Student: The target is a tRNA-binding protein from Flavobacteriales, possibly just one domain of it. The binder is an antibody Fv.

Target sequence: MLDNSLLNELDIRIGTIISVNKFPEARNPSYKLKINFGKYGILKSSAQITKLYKLENLINKQIIAVINIGSRKIANYNSECLILGAVDKESVFLLKPQEKALNGERVF

Starting design: VH: QVQLQQPGSELVRPGASVKLSCKASGYPITHYNIHWVKQRPGQGLEWIGNIDRDNGKPNYNEKFKRKATLTVDTSSNTAYMELSSLTSEDSAVYFCTVFLARYWGQGTSVTVSS VL: DVVMTQTPLSLPVSLGDQASISCRSSQSLVFLNGLNFLHWYLQKPGQSPKLLIYKASDRASGVPDRFSGSGSGTDFTLKISRVEAEDLGVYFCSQVLSLPYTFGGGTKLEIK

Backbone model:
Amino acid sequence: MLDNSLLNELDIRIGTIISVNKFPEARNPSYKLKINFGKYGILKSSAQITKLYKLENLINKQIIAVINIGSRKIANYNSECLILGAVDKESVFLLKPQEKALNGERVF
Amino acid sequence: QVQLQQPGSELVRPGASVKLSCKASGYPITHYNIHWVKQRPGQGLEWIGNIDRDNGKPNYNEKFKRKATLTVDTSSNTAYMELSSLTSEDSAVYFCTVFLARYWGQGTSVTVSS
Amino acid sequence: DVVMTQTPLSLPVSLGDQASISCRSSQSLVFLNGLNFLHWYLQKPGQSPKLLIYKASDRASGVPDRFSGSGSGTDFTLKISRVEAEDLGVYFCSQVLSLPYTFGGGTKLEIK
Repeated sequence: MLDNSLLNELDIRIGTIISVNKFPEARNPSYKLKINFGKYGILKSSAQITKLYKLENLINKQIIAVINIGSRKIANYNSECLILGAVDKESVFLLKPQEKALNGERVF
Repeated sequence: QVQLQQPGSELVRPGASVKLSCKASGYPITHYNIHWVKQRPGQGLEWIGNIDRDNGKPNYNEKFKRKATLTVDTSSNTAYMELSSLTSEDSAVYFCTVFLARYWGQGTSVTVSS
Repeated sequence: DVVMTQTPLSLPVSLGDQASISCRSSQSLVFLNGLNFLHWYLQKPGQSPKLLIYKASDRASGVPDRFSGSGSGTDFTLKISRVEAEDLGVYFCSQVLSLPYTFGGGTKLEIK
């Protein structure tokens, strides 16, 4: 059975993408993102979501991310949260709330 | 900045109880599970238990569930661990830790002496 | 419980040497599609553990780049490229994937 103690520890929040840039320095095709989590701040992320999503179509889209597992430096970018998605081979399908939620709302 | 403040030492008698504090600053203590860890020389580090941030219920390592009682006081942003029926085996340093064990308190050295 | 096996138990070095410490878990520590929930700490006498590396390879704030972590799944390594006097102490790995959290037995890095 899944040990849900780690799921209980994770801080999973709704955020809105407010900035998307190309990330040519990354080993894998990726975007550099800034995400508004409301009172939890604006966090940077690097995500391998270039196959299904055009850069201009990501602004103002809601996503689900983990914000409490620390930063990771990827090339020259400090990724501060992990955007969650379903993975099929090399495609990443972003998750979103079915109805628009407030930035910073917690996901259980 | 996340900080966990613990008193430095406690001297207690065998058979007594002691209540150790861990005061959190830089975040609301109800946002993340707070964990307690015991360290004795030669036995390494042992996880004692945590407090569930959502319902305040403790989860214990089986080894410690008749020794330790974990609580949280949200008004003071402080977690507590009470150790009961103290013996010399309870002499150790006790740490609190948070954020998947990324931040640690300074530890409280408990000495059980007659 | 996830068993953490750390080697060596003692690692005598000269200042300026490279040091390497191994940590092996009884279960894979991978979660969230590639994250390894393993941390490395340095503990000096009388002090709390100080986080050096989290998620196997990410350096904590203020940790010099002579410290590096690598590995995935069940096998992890901490390397110090040039040991300095301030690096002496006991190093621990820990897994924080599942409860109870479990810890390696420690490696004492000391001057020979």

Where is the site?

Tutor: It spans helical L6, N8 and E9, nearby D11, the I67–R72 stretch, and Y40, L82, V87 and R106. Target residues go unprefixed; H: and L: mark the binder's heavy and light chains, each numbered sequentially. All structures and outcomes here are computed, without experimental confirmation.

Student: Tell me whether H:R102→Y/L:D58→A/L:L97→Y leaves predicted binding better or worse than at the start.

Tutor: Worse. Originally, H:R102 hydrogen-bonds to the N68 backbone, L:D58 forms a salt bridge with R72, and L:L97 rests against L6. The variant has no reliable pose, and the three effects cannot be separated.

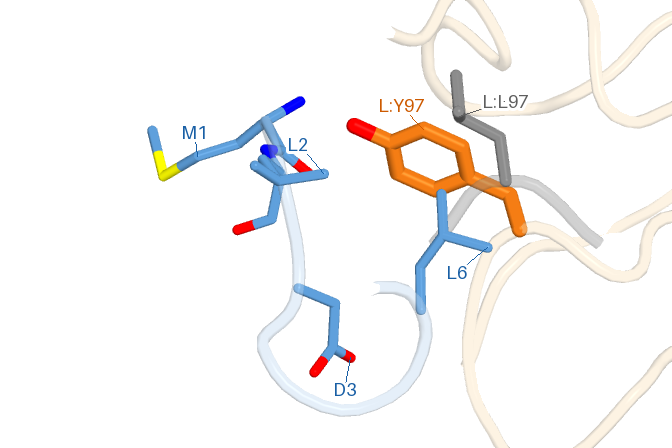
L:L97→Y near target M1, L2, D3 and L6, with the old side chain gray, the new orange and target residues blue. Each close-up shows one of several predicted models, with close polar atoms joined by dashes; the description keeps to bonds found in a majority of the models.

Student: Does H:D52→E render the binder less effective in the prediction?

Tutor: Yes, less effective. The aspartate in CDR-H2 hydrogen-bonds to N8. Glutamate keeps the charge but may be too long for that spot, though its pose is too uncertain to tell.

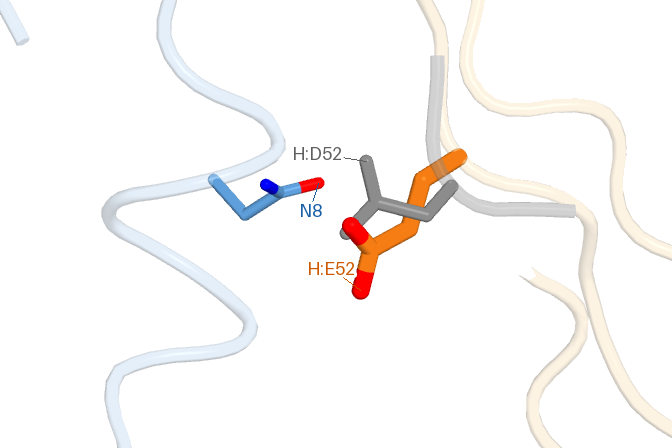
H:D52→E near target N8, overlaid on the earlier design's pose.

Student: Determine whether predicted binding rises after L:F37→E.

Tutor: No, it falls. This CDR-L1 phenylalanine lies against I69, and a charge is probably a poor partner for that hydrophobic side chain. Again, no dependable pose emerges.

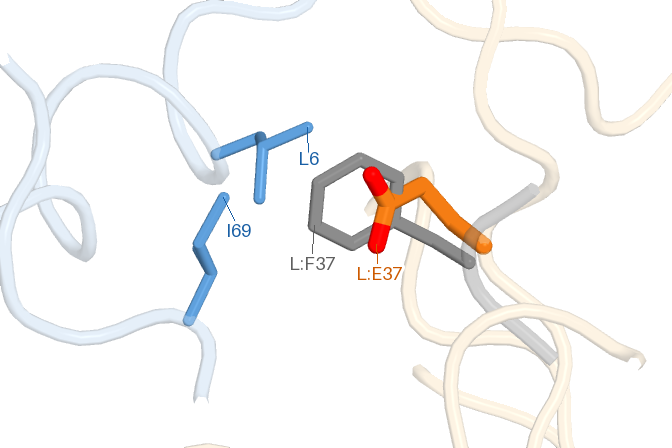
L:F37→E near target L6 and I69, overlaid on the earlier design's pose.

Student: Is modelled binding worse or better with L:S57→Y?

Tutor: Better, making this design the incumbent. Serine and tyrosine both merely graze R72 from CDR-L2, so the contacts don't explain the gain.

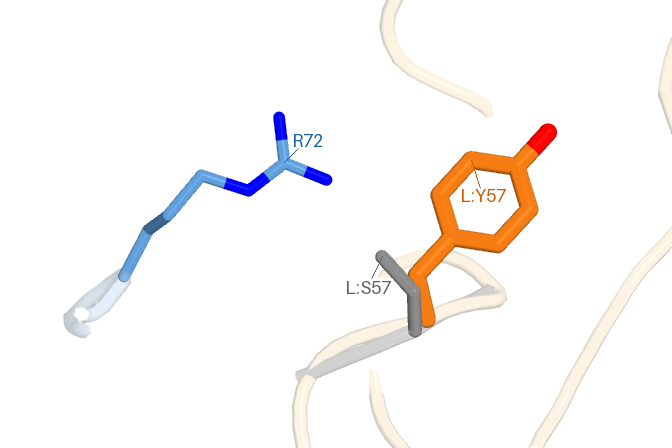
L:S57→Y beside target R72.

Student: Tell me how L:Y54→D compares with the incumbent in predicted binding.

Tutor: About equal, so the incumbent stays. The framework tyrosine lies against G70 and S71 and hydrogen-bonds to the S71 backbone; aspartate only brushes I69 and G70. Elsewhere, H:Y32 loses its bond to D11 and L:F37 leaves L6, but new I69 contacts from H:R102 and L:L35 may compensate.

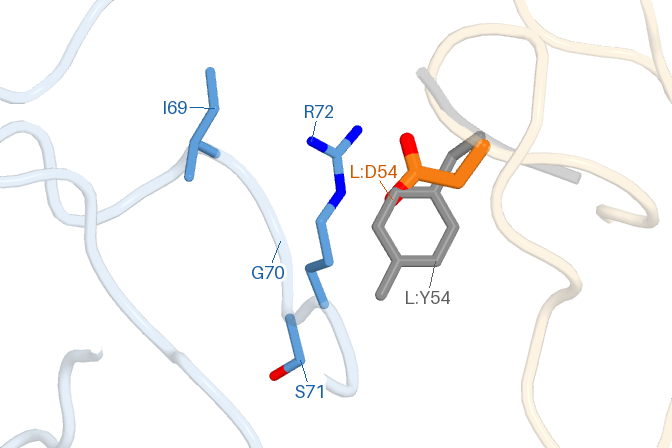
L:Y54→D beside target I69, G70, S71 and R72.

Student: Does L:N33→R weaken predicted binding?

Tutor: No, it strengthens it, and we keep it. Asparagine in CDR-L1 hardly reaches V87, whereas arginine packs against it, presumably helped by its longer chain. H:D54 also gains a hydrogen bond to N8, while H:N50 loses one to E9 and L:L32 leaves L10.

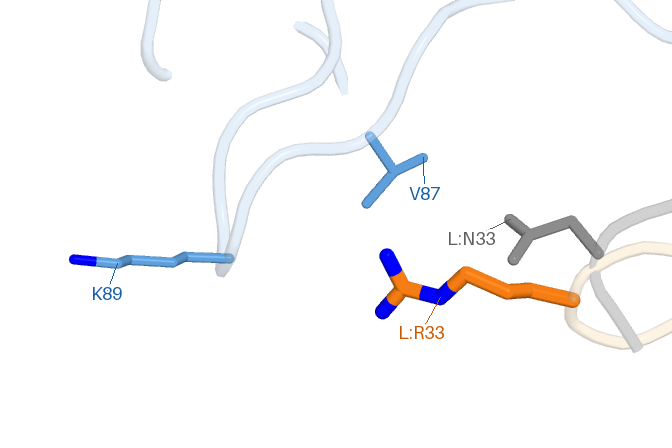
L:N33→R near target V87 and K89.

Student: Determine whether computed binding rises after H:H31→R/H:F99→N.

Tutor: Yes, it rises, and both carry forward. In CDR-H1, histidine only skims Y40; arginine packs against it and forms a salt bridge with D11. In CDR-H3, asparagine hydrogen-bonds to N68, which phenylalanine scarcely touches. The new pairings plausibly outweigh H:Y32 losing D11 and N68, but this design cannot divide the credit.

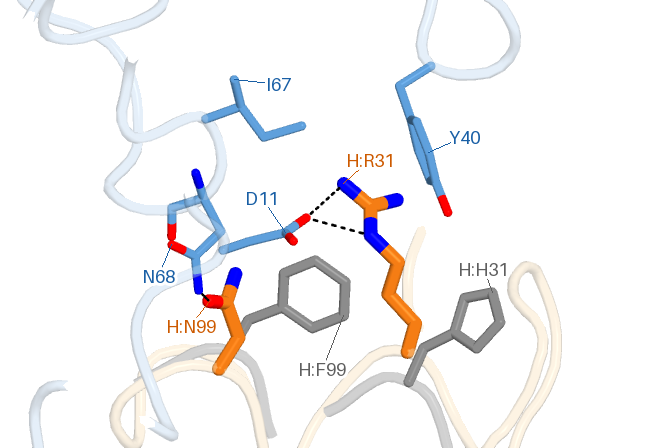
H:H31→R/H:F99→N among target D11, Y40, I67 and N68.

Student: Is predicted binding worse or better with L:Y54→H?

Tutor: Better, giving a new incumbent. Both rings sit against G70 and hydrogen-bond to the S71 backbone, so the contacts leave histidine's advantage unexplained.

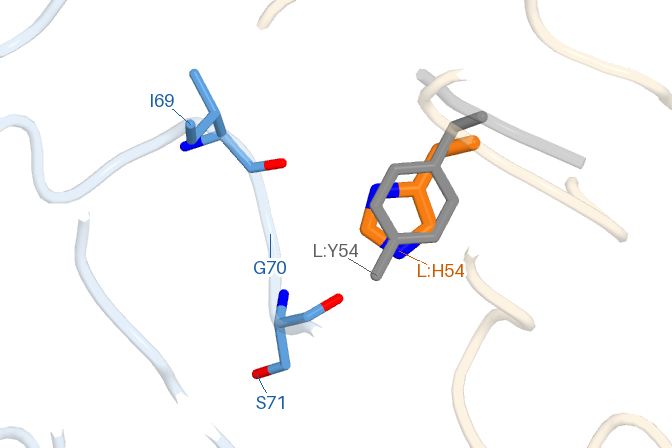
L:Y54→H beside target I69, G70 and S71.

Student: Tell me whether H:R31→L/H:D54→S/L:F37→V leaves predicted binding better or worse.

Tutor: Far worse. H:L31 gives up the D11 salt bridge and the Y40 packing, H:S54 loses the R106 salt bridge, and L:V37 keeps L6 but no longer reaches I69. Losing two charge pairs and some hydrophobic cover could explain the drop, though each substitution's share is unknown.

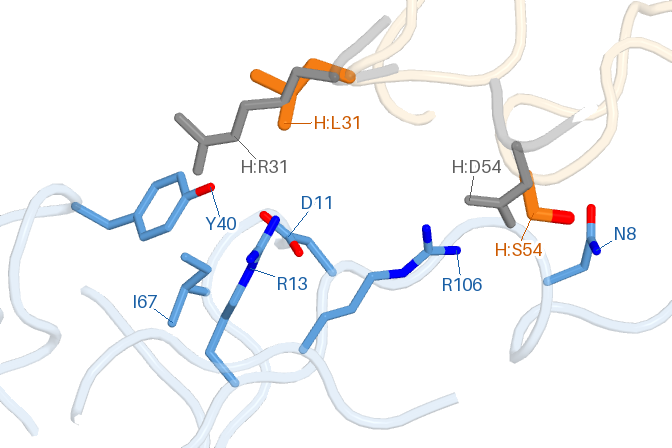
H:R31→L/H:D54→S among target N8, D11, R13, Y40, I67 and R106.

Student: Does H:I29→F/L:Y57→E/L:Y101→W make the modelled binder less effective?

Tutor: No, more effective, and all three stay. L:E57 turns a glancing contact with R72 into packing and a salt bridge. In CDR-L3, the larger L:W101 presses against E9, which tyrosine hardly meets. H:29 has no steady target contact either way. Elsewhere, H:L100 gains L6 and L:L32 gains L82, while H:R53 loses a salt bridge to D11 and H:R102 its bond to N68. No single substitution can claim the improvement.

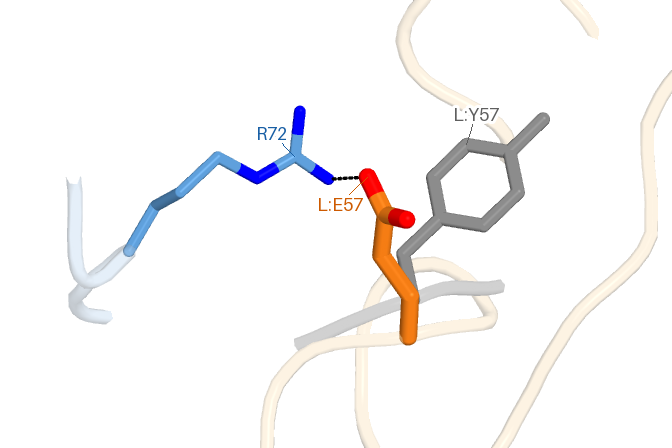
L:Y57→E beside target R72.

Student: Determine whether predicted binding rises after L:D58→K.

Tutor: No, it falls sharply. Aspartate in CDR-L2 packs and pairs with R72, whereas lysine puts a positive charge beside it. Repulsion probably loosens the region, since L:E57 also loses its packing against R72, and L:H54 against S71.

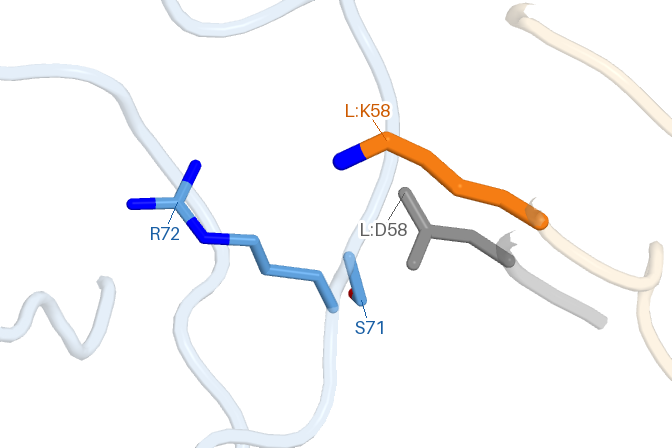
L:D58→K near target S71 and R72.

Student: Is computed binding worse or better with H:R102→W?

Tutor: Neither; it is about unchanged, so arginine stays. By now this CDR-H3 arginine only brushes N68, I69 and G70. Tryptophan packs against the last two, and H:N33 gains a bond to the N8 backbone, yet the added contact brings no clear benefit.

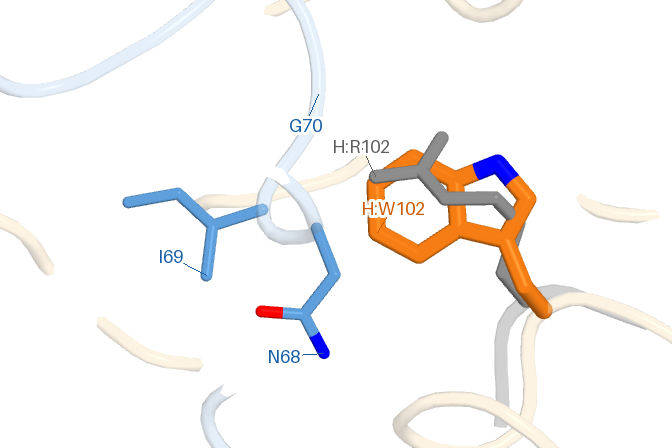
H:R102→W beside target N68, I69 and G70.

Student: Tell me where H:L100→A/L:H54→Y leaves predicted binding relative to the incumbent.

Tutor: Far worse. Leucine in CDR-H3 packs against L6 and E9; alanine offers only a backbone hydrogen bond to E9. L:Y54 still meets G70 and trades S71 packing for a backbone bond. Losing leucine's bulk plausibly hurts, but tyrosine has already fared worse than histidine at L:54, so both may contribute.

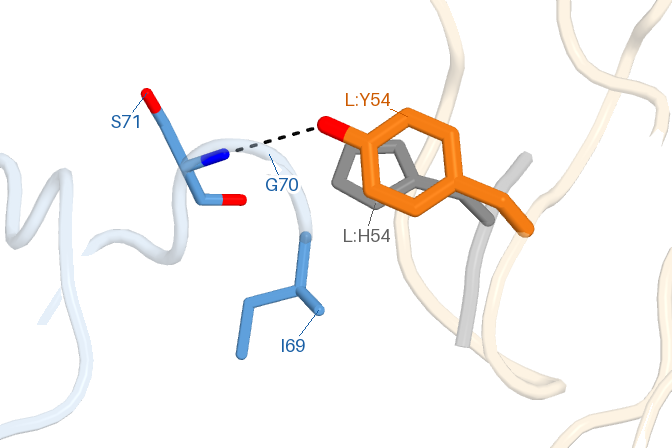
L:H54→Y beside target I69, G70 and S71.

Student: Does H:N99→I render the binder less effective in the model?

Tutor: Yes, less effective. Isoleucine packs against N68 but cannot replace asparagine's hydrogen bond. Binding is predicted to fall even though H:Y32 regains packing against D11 and N68, and H:L100 reaches I69. This suggests N68 prefers a polar partner.

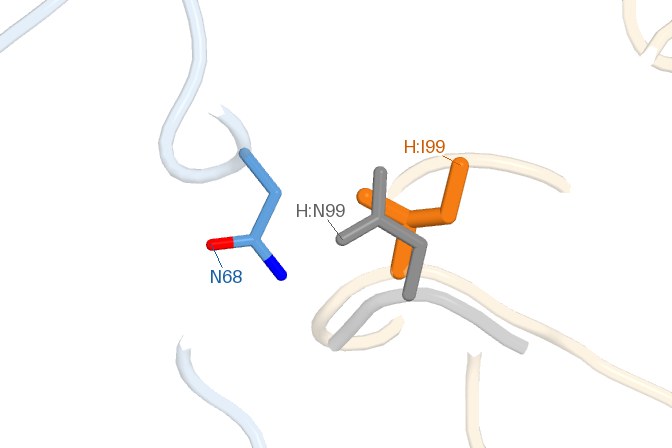
H:N99→I beside target N68.

Student: Determine whether predicted binding rises after L:L97→R.

Tutor: No, it stays about flat, and leucine remains. This CDR-L3 leucine packs against L6 and shares a backbone hydrogen bond with it. Arginine bonds to the D3 backbone instead, while L:L32 picks up L10, apparently an even exchange.

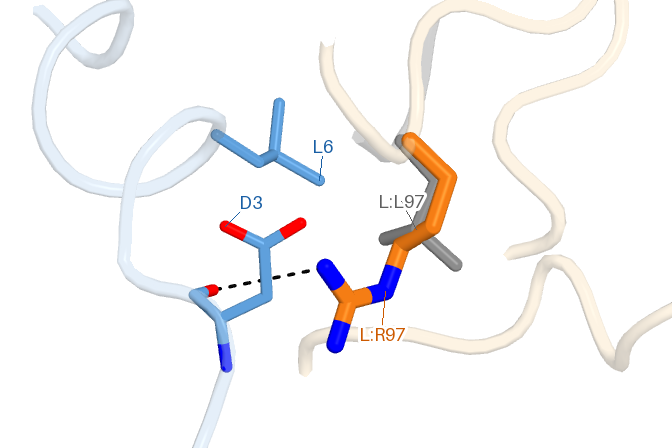
L:L97→R near target D3 and L6.

Student: Which design is best overall?

Tutor: The incumbent carrying H:I29→F/H:H31→R/H:F99→N and L:N33→R/L:Y54→H/L:S57→E/L:Y101→W. It has a confidently modelled interface and is predicted to bind far better than the start.

Final design: VH: QVQLQQPGSELVRPGASVKLSCKASGYPFTRYNIHWVKQRPGQGLEWIGNIDRDNGKPNYNEKFKRKATLTVDTSSNTAYMELSSLTSEDSAVYFCTVNLARYWGQGTSVTVSS VL: DVVMTQTPLSLPVSLGDQASISCRSSQSLVFLRGLNFLHWYLQKPGQSPKLLIHKAEDRASGVPDRFSGSGSGTDFTLKISRVEAEDLGVYFCSQVLSLPWTFGGGTKLEIK

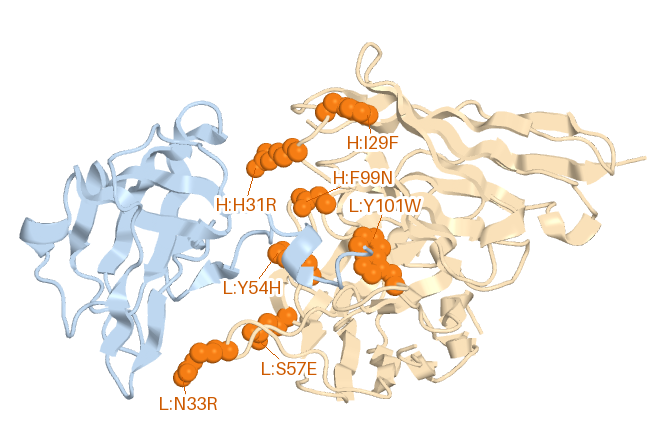
The final complex, with the target pale blue, the binder pale orange and side chains that differ from the start as orange spheres.

Student: What does this target want from a binder?

Tutor: The predictions favor complementary charges: acids at L:58 and L:57 for R72, aspartate at H:54 for R106, and arginine at H:31 for D11. Of these, only L:58 is changed on its own in a way that alters a salt bridge.

They favor hydrophobic cover for L6 and I69 from L:F37, with H:L100 and L:F31 also against L6. Asparagine at H:99 suits N68, histidine at L:54 suits G70 and S71, and arginine at L:33 reaches V87. H:N33 and H:H35 hydrogen-bond to E9, and H:R53 to the N8 and L10 backbones, though none of those three is varied.

They disfavor a positive charge at L:58, glutamate at L:37 or H:52, isoleucine at H:99 and, less certainly, a small side chain at H:100. H:102 and L:97 each tolerate a very different residue, but neither exchange improves predicted binding.